Side-chain swaps in a nanobody against a DUF3047 protein

A phenylalanine on a largely hydrophobic stretch of helix marked our site, with loops bearing charged residues close by. The target was a DUF3047 domain-containing protein from Pseudomonadota, and the binder was a nanobody. All structures and binding outcomes here were predicted by computer, and none was measured.

Target sequence: MIATALLLAAAQGWVGRFTTPGPPPAPWRVVRIGKKAPPTRFRVTKLGGVTAMEAVAVKSMALLARPVTVDLAATPVLCWRWWIDAPVAAADMRSKRGDDYAARIYVAFDLPDSAMSRGTRFKLGIARRLFGSDVPDAALNYVWDNRHPVGTTLPSAYTDRARLIVAETGSTQAGRWVSERADVAADFGRAFGGVPGKLTQIAIASDTDNTGSSARAGFADLQFVGRDQRCPA

Starting nanobody: QLQLVESGGGLVQAGGSLRLSCTASGSVFLQGWFRQGPGKEREFVAVIVVIFGLTYYVDSVKGRFTISRDNAKNTLYLQMNSLKSEDTAVYYCAASKRLVSPEDYWGKGTRVTVSS

In silico complex, binder last:
């Protein structure tokens, strides 16, 4: 019965369904990059009428990450819901100092060596020795920005191997649960060219360490679906 | 356009020391050294992440070479101790404005010759 329920959930593309209040459930793990800032706190709780993963950031940074196995040829679309109390007013997509968001979804890929230049592969090797073995070959970051229009896309201020994509913006929808839909395979193609690599991890984050501010976010109902499927509520 | 100017190369006996310098004309995120020996491909030597001070070295130079930076002068150094004939190469300063970038900047190189 338990094994059957797990197989059905995987077949339906669920990657983040948070139903039991308390600490993050397996296989979600807190990942810190450096030790300069305290970690953002994560827990499953009722937020805005929804049982969800709450992130509370006070001058803090952390990713809450899990491994995933997803066939992007079959289910290229990521559905999710998120909630924020307010966007980070001091955020600036174009600078390292302003690289903070009330809510972020991070999607990481491994690529075959043939999809990257020798120079890129070398630089990623150096990056892994400096920042750890979890540095992916490429990443997409879906953010709730403070001001830029939805669809705005920029390289990360830190690396060309990460792209920021504005999925939601401003304060008009703050304090409400917002449903989002992103074609991850198409977004990969626009960002990096070619066929998407192997999707290996998904992470959620609320970051305020660069601006020295605070944020509260919620995440719910993360699922990969086909292009002709609707997102669940 | 970011420019990198190396200096400090020369002739030195095996076991000796030499310090290379590289002054950058503007802000960088990574700065480091590559070298190319006679008949060899250019190889990585050492790198520093400017704002964090994190360093990484190729294994063959660990314990003998030290990379450092004077941020006020925007100048990178490579202190090379216990030099071996295998260290004979043209040493190139390199820089990037991001961790992984399609745009890299290179100096013209400075020659180091280690005699036996």
């Amino acid at each position: 019965m338990i094994a059957t329920a797990l197989l059905l959930a995987a077949a339906q593309g669920w990657v983040g369904r948070f139903t039991t209040p308390g600490p993050p459930p397996a296989p979600w793990r807190v990942v810190r990059i450096g030790k300069k800032a305290p970690p953002t706190r994560f827990r499953v709780t009722k937020l805005g009428g929804v049982t969800a993963m709450e992130a509370v950031a006070v001058k803090s940074m952390a990713l809450l990450a899990r491994p995933v196995t997803v066939d992007l040829a079959a289910t290229p679309v990521l559905c999710w819901r998120w909630w924020i109390d307010a966007p980070v007013a001091a955020a600036d997509m174009r600078s390292k100092r302003g690289d903070d968001y009330a809510a972020r979804i991070y999607v990481a890929f491994d690529l075959p060596d043939s999809a990257m230049s020798r120079g890129t592969r070398f630089k990623l090797g150096i990056a892994r020795r400096l920042f750890g073995s979890d540095v992916p070959d490429a990443a997409l970051n879906y953010v709730w920005d403070n001001r830029h229009p939805v669809g705005t896309t920029l390289p990360s201020a830190y690396t060309d191997r990460a792209r920021l994509i504005v999925a939601e913006t401003g304060s008009t929808q703050a304090g409400r649960w917002v449903s989002e839909r992103a074609d991850v395979a198409a977004d990969f193609g626009r960002a990096f060219g070619g066929v998407p690599g192997k999707l290996t991890q998904i992470a959620i984050a609320s970051d305020t360490d660069n601006t020295g501010s605070s944020a509260r976010a919620g995440f719910a109902d993360l699922q990969f679906v086909g292009r002709d499927q609707r997102c669940p509520a | 356009q970011l420019q990198l100017v190396e200096s400090g190369g020369g002739l030195v006996q095996a076991g000796g020391s030499l310090r290379l310098s590289c002054t950058a004309s503007g802000s960088v995120f990574l700065q480091g050294w590559f070298r190319q020996g006679p008949g060899k491909e250019r190889e990585f030597v050492a790198v520093i992440v400017v704002i964090f001070g994190l360093t990484y070295y190729v294994d063959s130079v660990k314990g003998r070479f030290t990379i450092s930076r004077d941020n006020a002068k925007n100048t990178l150094y490579l202190q090379m101790n216990s030099l071996k004939s295998e260290d004979t190469a043209v040493y190139y300063c390199a820089a990037s404005k991001r961790l992984v970038s399609p745009e890299d900047y290179w100096g013209k190189g400075t020659r180091v010759t280690v005699s036996s």

Numbering runs sequentially along each chain, without an antibody scheme. Each variant made one swap in the current lead, the best design up to that point.

1. Versus the starting design, K97V was predicted to bind far worse. The binder's Lys97, in CDR3, had only grazed the target's Lys96, yet with valine the nanobody could not be placed reliably. So faint a contact did not explain the loss, though a β-branched residue may have disturbed the loop's shape.

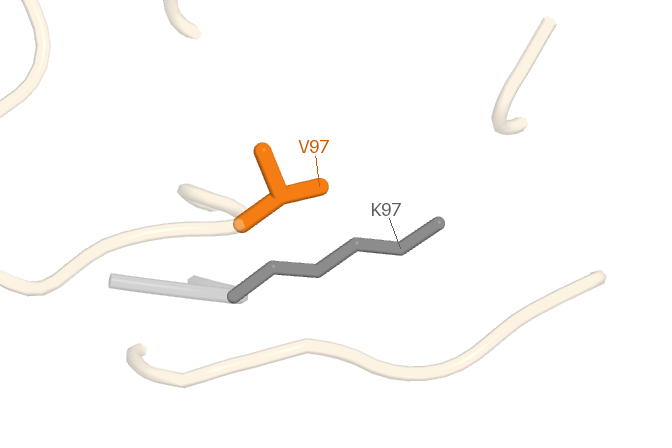
K97V, with the old side chain gray and the new one orange; target residues, blue in the close-ups, are too distant to appear here. The close-ups each come from a single predicted structure, whose polar contacts are dashed; some don't hold up in repeat predictions, and the text doesn't count them.

2. F52Y, placed in the starting design, shifted predicted binding favorably. In CDR2, Phe52 had rested against the target's helical Phe131. Tyrosine kept that contact and also reached the target's Gly34 and Lys36, suggesting that a ring with a polar tip suited this border between helix and loop. This variant became the current lead.

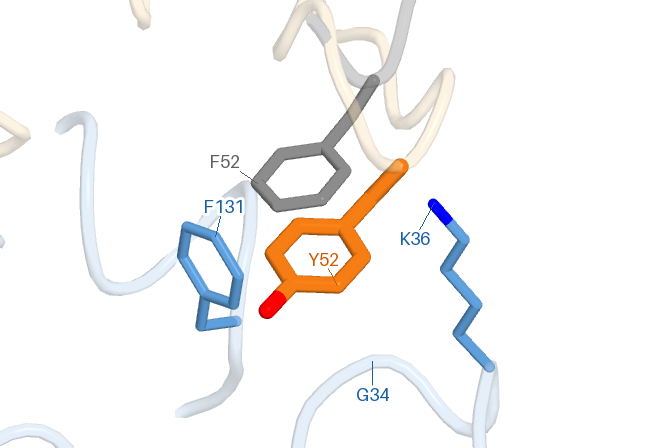
F52Y with the target's Gly34, Lys36 and Phe131.

3. R98K appeared beneficial to modelled binding and was carried forward. In CDR3, Arg98 had lain along the target's Ala157, Tyr158 and Thr159 and formed a salt bridge with Asp160. Lysine preserved all of this and added a hydrogen bond to the target's backbone at Ser156, although the binder's Pro102 lost touch with Asp160. The smaller charged group probably fitted this loop more neatly.

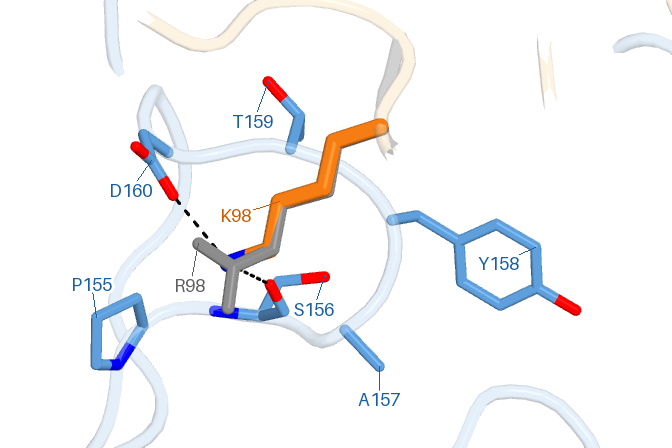
R98K beside the target's Pro155 through Asp160.

4. With Y56E, the binder was expected to bind less tightly than the current lead. Just past CDR2, Tyr56 had covered Ile126, Arg129 and Leu130 on the target's helix, and glutamate retained the latter two. A negative charge may have been costly beside this hydrophobic surface, and tyrosine stayed.

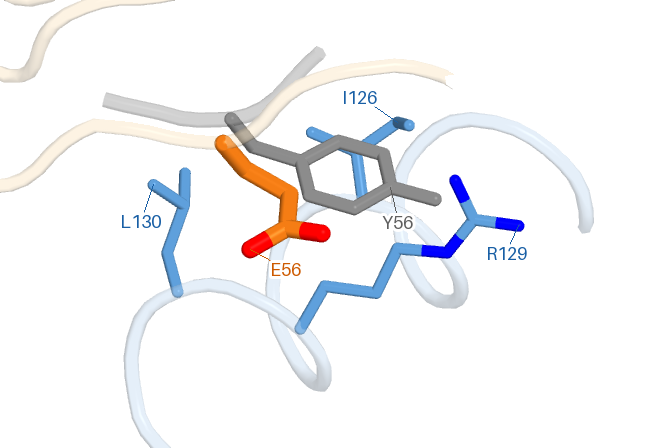
Y56E with the target's Ile126, Arg129 and Leu130.

5. Against the current lead, F29N was computed to bind far worse. In CDR1, Phe29 had nestled against the target's Lys96 and Tyr158, whereas asparagine merely brushed Lys96. The binder's Leu30 and Ser96 picked up contacts with the target's Lys123, while its Val47 left the target's Leu130. Removing an aromatic anchor seemed to have shifted the whole interface.

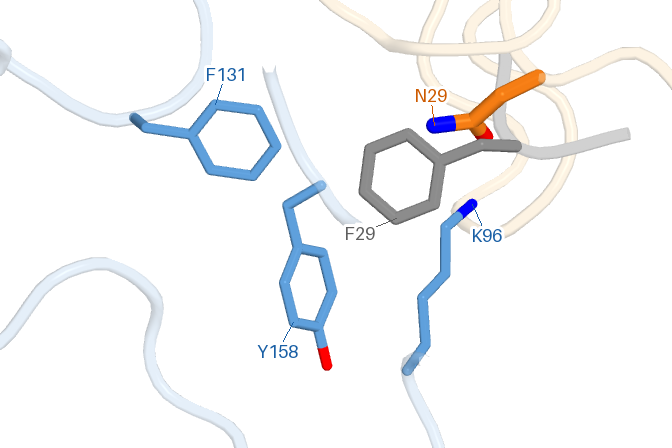
F29N near the target's Lys96, Phe131 and Tyr158.

6. Y56D, introduced into the current lead, moved predicted binding in an unfavorable direction. Unlike tyrosine, aspartate missed the target's Ile126, but it still touched Leu130 and Arg129, even forming a salt bridge with the arginine. That pairing presumably failed to repay the cost of stripping water from a carboxylate.

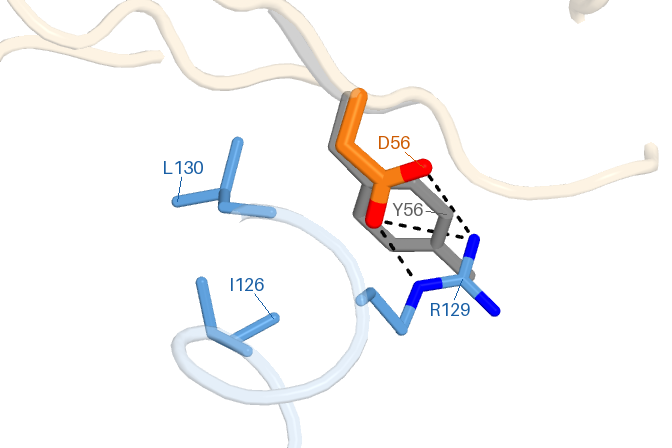
Y56D facing the target's Ile126, Arg129 and Leu130.

7. I51E looked beneficial to binding in the prediction and joined the current lead. In CDR2, Ile51 had made no consistent contact with the target, and glutamate only skimmed the target's Lys36. Direct contact explained little, but longer-range attraction to that lysine, or a more polar residue at an exposed position, could have helped.

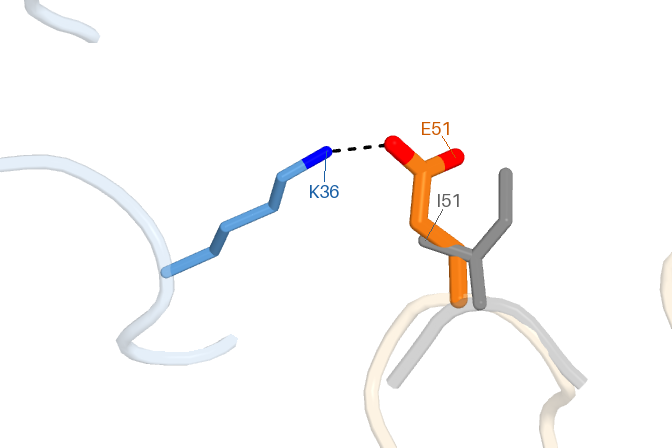
I51E with the target's Lys36.

8. With V100L, the nanobody was expected to bind far less tightly. In CDR3, Val100 had sat among the target's Lys123, Leu124 and Arg161, with backbone hydrogen bonds to Thr159 and Asp160. Leucine kept most of these contacts but pressed against Thr159 without the hydrogen bond. The binder's Tyr52 also left the target's Gly34, and its Ser101 lost a hydrogen bond to Asp160. Even one extra carbon seemed to crowd this spot, so valine stayed.

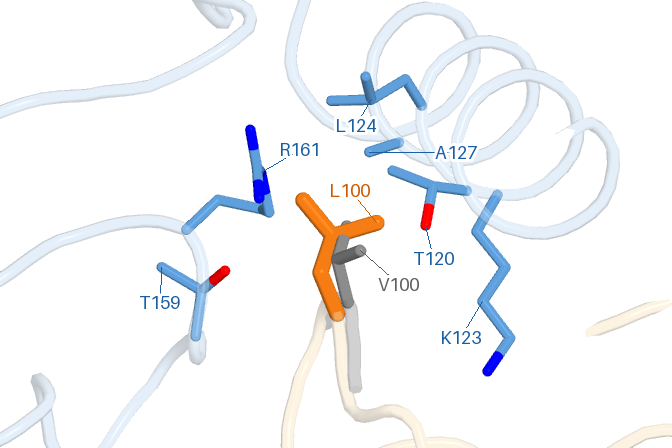
V100L among the target's Lys123, Leu124, Thr159 and Arg161.

9. Compared with the current lead, Y56W was predicted to bind worse. Tryptophan retained tyrosine's contacts with the target's Ile126 and Arg129 but gave up Leu130. The larger ring system probably sat awkwardly against the helix.

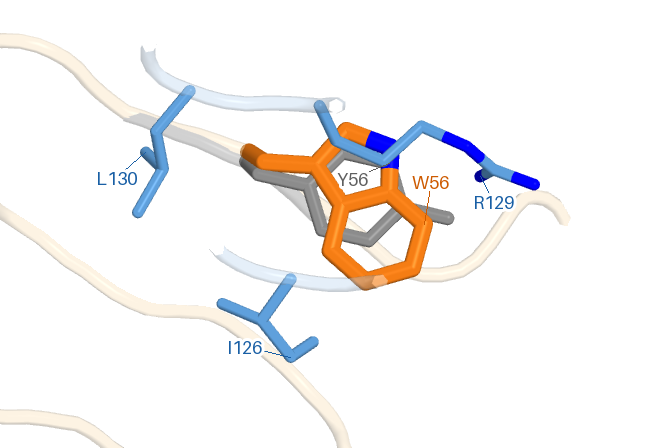
Y56W alongside the target's Ile126, Arg129 and Leu130.

10. V100R, placed in the current lead, shifted modelled binding sharply for the worse. Valine had fitted between the target's helix and its Asp160 loop, but arginine yielded no trustworthy arrangement of the complex. A long, positive side chain was plausibly both too large and repelled by the target's Lys123 and Arg161.

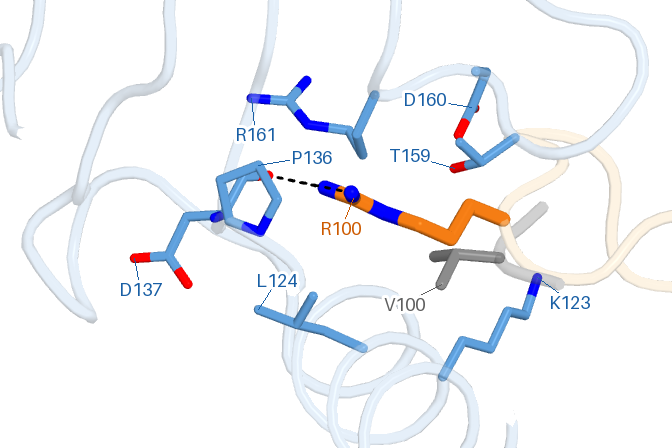
V100R with target residues including Lys123, Leu124, Asp160 and Arg161.

11. E51D appeared essentially inconsequential for predicted binding. Aspartate, like glutamate, made only glancing contact with the target's Lys36, which fitted the idea that charge or polarity mattered more here than reach. The current lead kept Glu51.

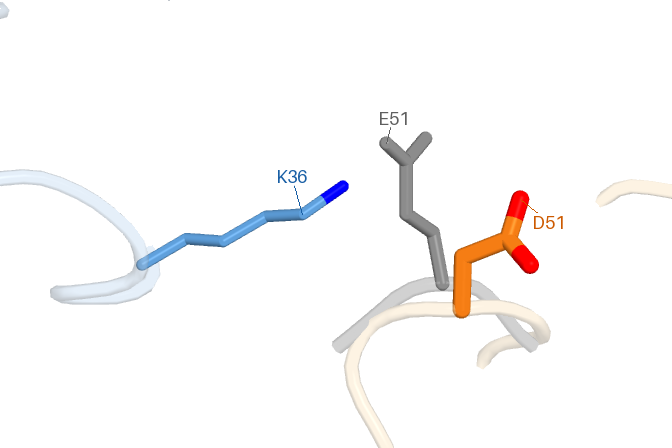
E51D near the target's Lys36.

12. With K98Q, the binder was expected to hold the target far less tightly. Glutamine reproduced lysine's hydrogen bond to the target's Ser156 backbone and its packing along Ala157 to Thr159, but the salt bridge with Asp160 vanished. The binder's Ser101 also lost its hydrogen bond to that aspartate, although Pro102 regained contact with it. Since arginine and lysine had both made the bridge, positive charge was the likely missing ingredient.

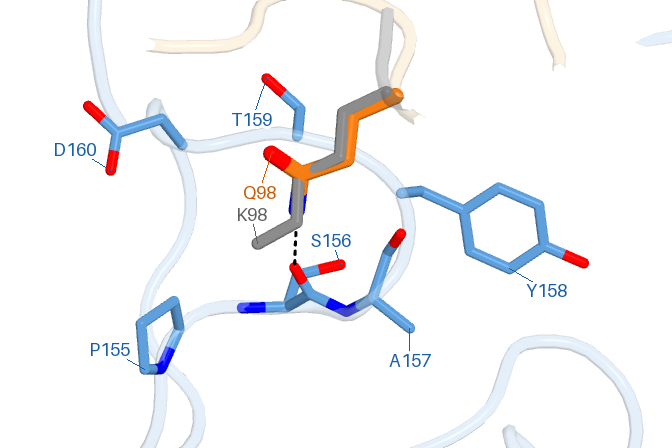
K98Q along the target's Pro155 through Asp160.

13. Versus the current lead, V100W was computed to bind far worse. Valine's close fit against the target's Lys123, Leu124 and Arg161 gave way to a complex too uncertain to interpret. Together with leucine and arginine, tryptophan pointed to a tight size limit at this position.

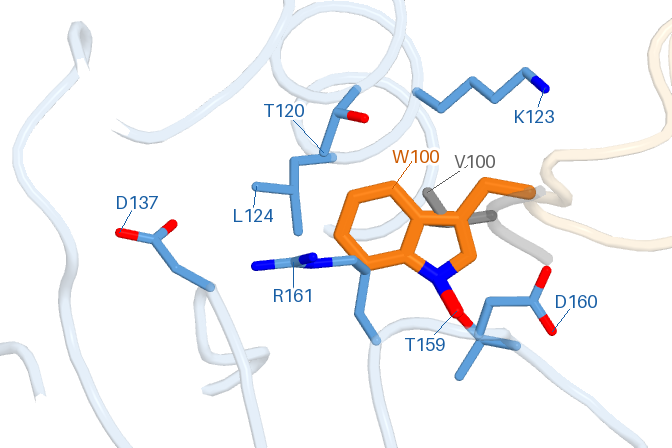
V100W with target residues including Thr120, Lys123, Leu124 and Arg161.

14. L54I, made in the current lead, left predicted binding about where it was. Either side chain at this CDR2 position lay against the target's Leu130 and Phe131, so the patch seemed indifferent to where the hydrocarbon branched. Leu54 was retained.

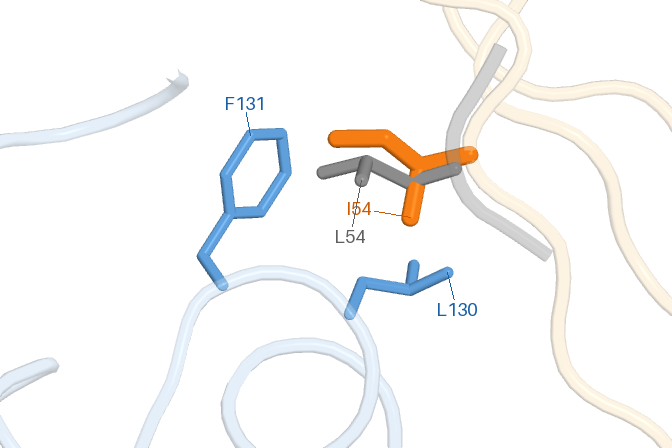
L54I with the target's Leu130 and Phe131.

15. Y56A seemed to make little difference to modelled binding, and the current lead kept tyrosine. Alanine still touched the target's Arg129 and Leu130 while giving up Ile126. Losing that contact was therefore unlikely to explain the acidic variants. The position apparently tolerated a small neutral residue more readily than negative charge or extra bulk.

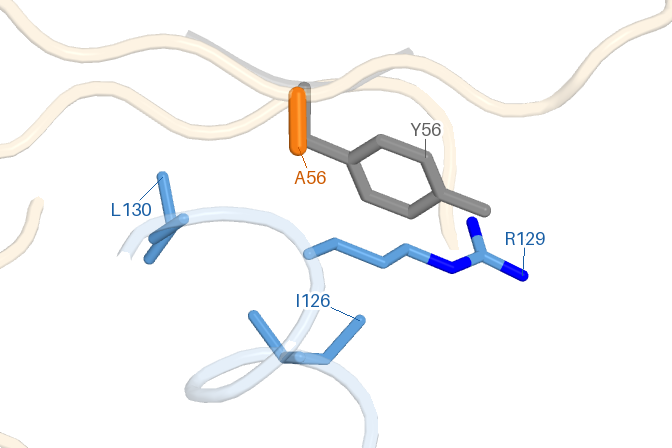
Y56A opposite the target's Ile126, Arg129 and Leu130.

16. With V47K, the nanobody was expected to bind much less tightly. On the strand leading into CDR2, Val47 had leaned on the target's Leu130, whereas lysine only grazed Phe122 and Lys123. The binder's Phe29 came away from the target's Lys96 and Tyr158, and its Phe34 from Phe122, while its Leu30, Tyr52 and Tyr56 found new contacts on the helix. A charge in this hydrophobic face probably forced the nanobody to reseat itself.

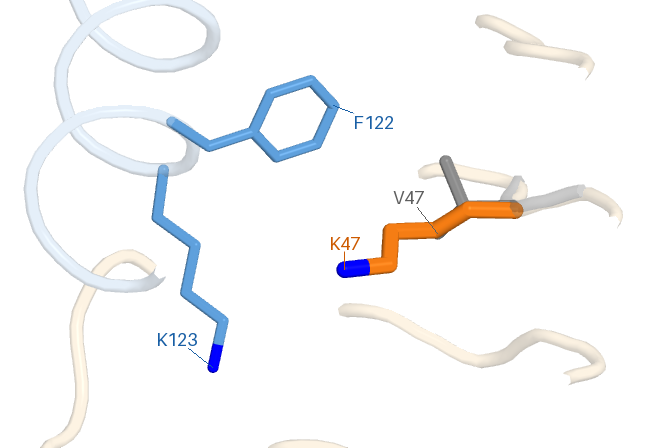
V47K with the target's Phe122 and Lys123, the old binder superimposed on the new pose.

The best design overall was variant 7, which combined I51E, F52Y and R98K. It was predicted to bind far better than the starting nanobody, and its interface was modelled with confidence.

Final nanobody: QLQLVESGGGLVQAGGSLRLSCTASGSVFLQGWFRQGPGKEREFVAVIVVEYGLTYYVDSVKGRFTISRDNAKNTLYLQMNSLKSEDTAVYYCAASKKLVSPEDYWGKGTRVTVSS

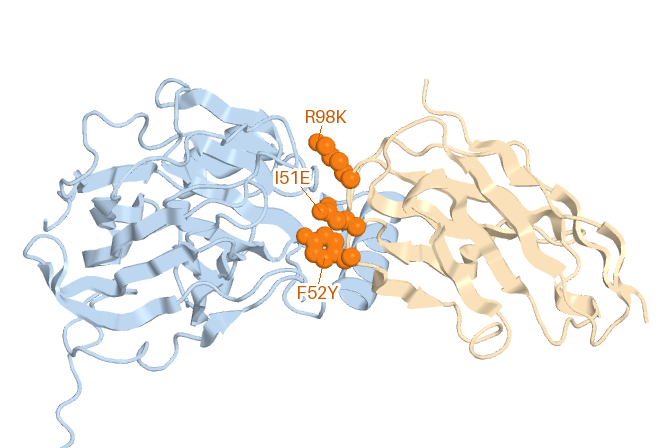
The final complex, with the target pale blue, the binder pale orange, and the side chains from I51E, F52Y and R98K as orange spheres.

So what did this target want from a binder? The predictions favored a CDR3 whose Leu99 and Val100 paired backbone to backbone with the target's Tyr158 and Asp160. Within that loop they preferred compact valine at 100, lysine over valine at 97, and a positive charge at 98 to meet Asp160, with lysine ahead of arginine. The binder's Asp104 also formed a salt bridge with the target's Lys123, though it was never varied.

Around CDR3, the favored binder set aromatic Phe29 against the target's Lys96 and Tyr158, and covered the helix with hydrophobic Phe34, Phe44, Val47, Val49 and either leucine or isoleucine at 54. Near the target's Lys36, the predictions preferred tyrosine at binder position 52 and an acidic residue at 51, while 56 accepted tyrosine or alanine. They argued against enlarging 100, neutralizing 98, making 29 small and polar, putting lysine at 47, or placing an acid or tryptophan at 56.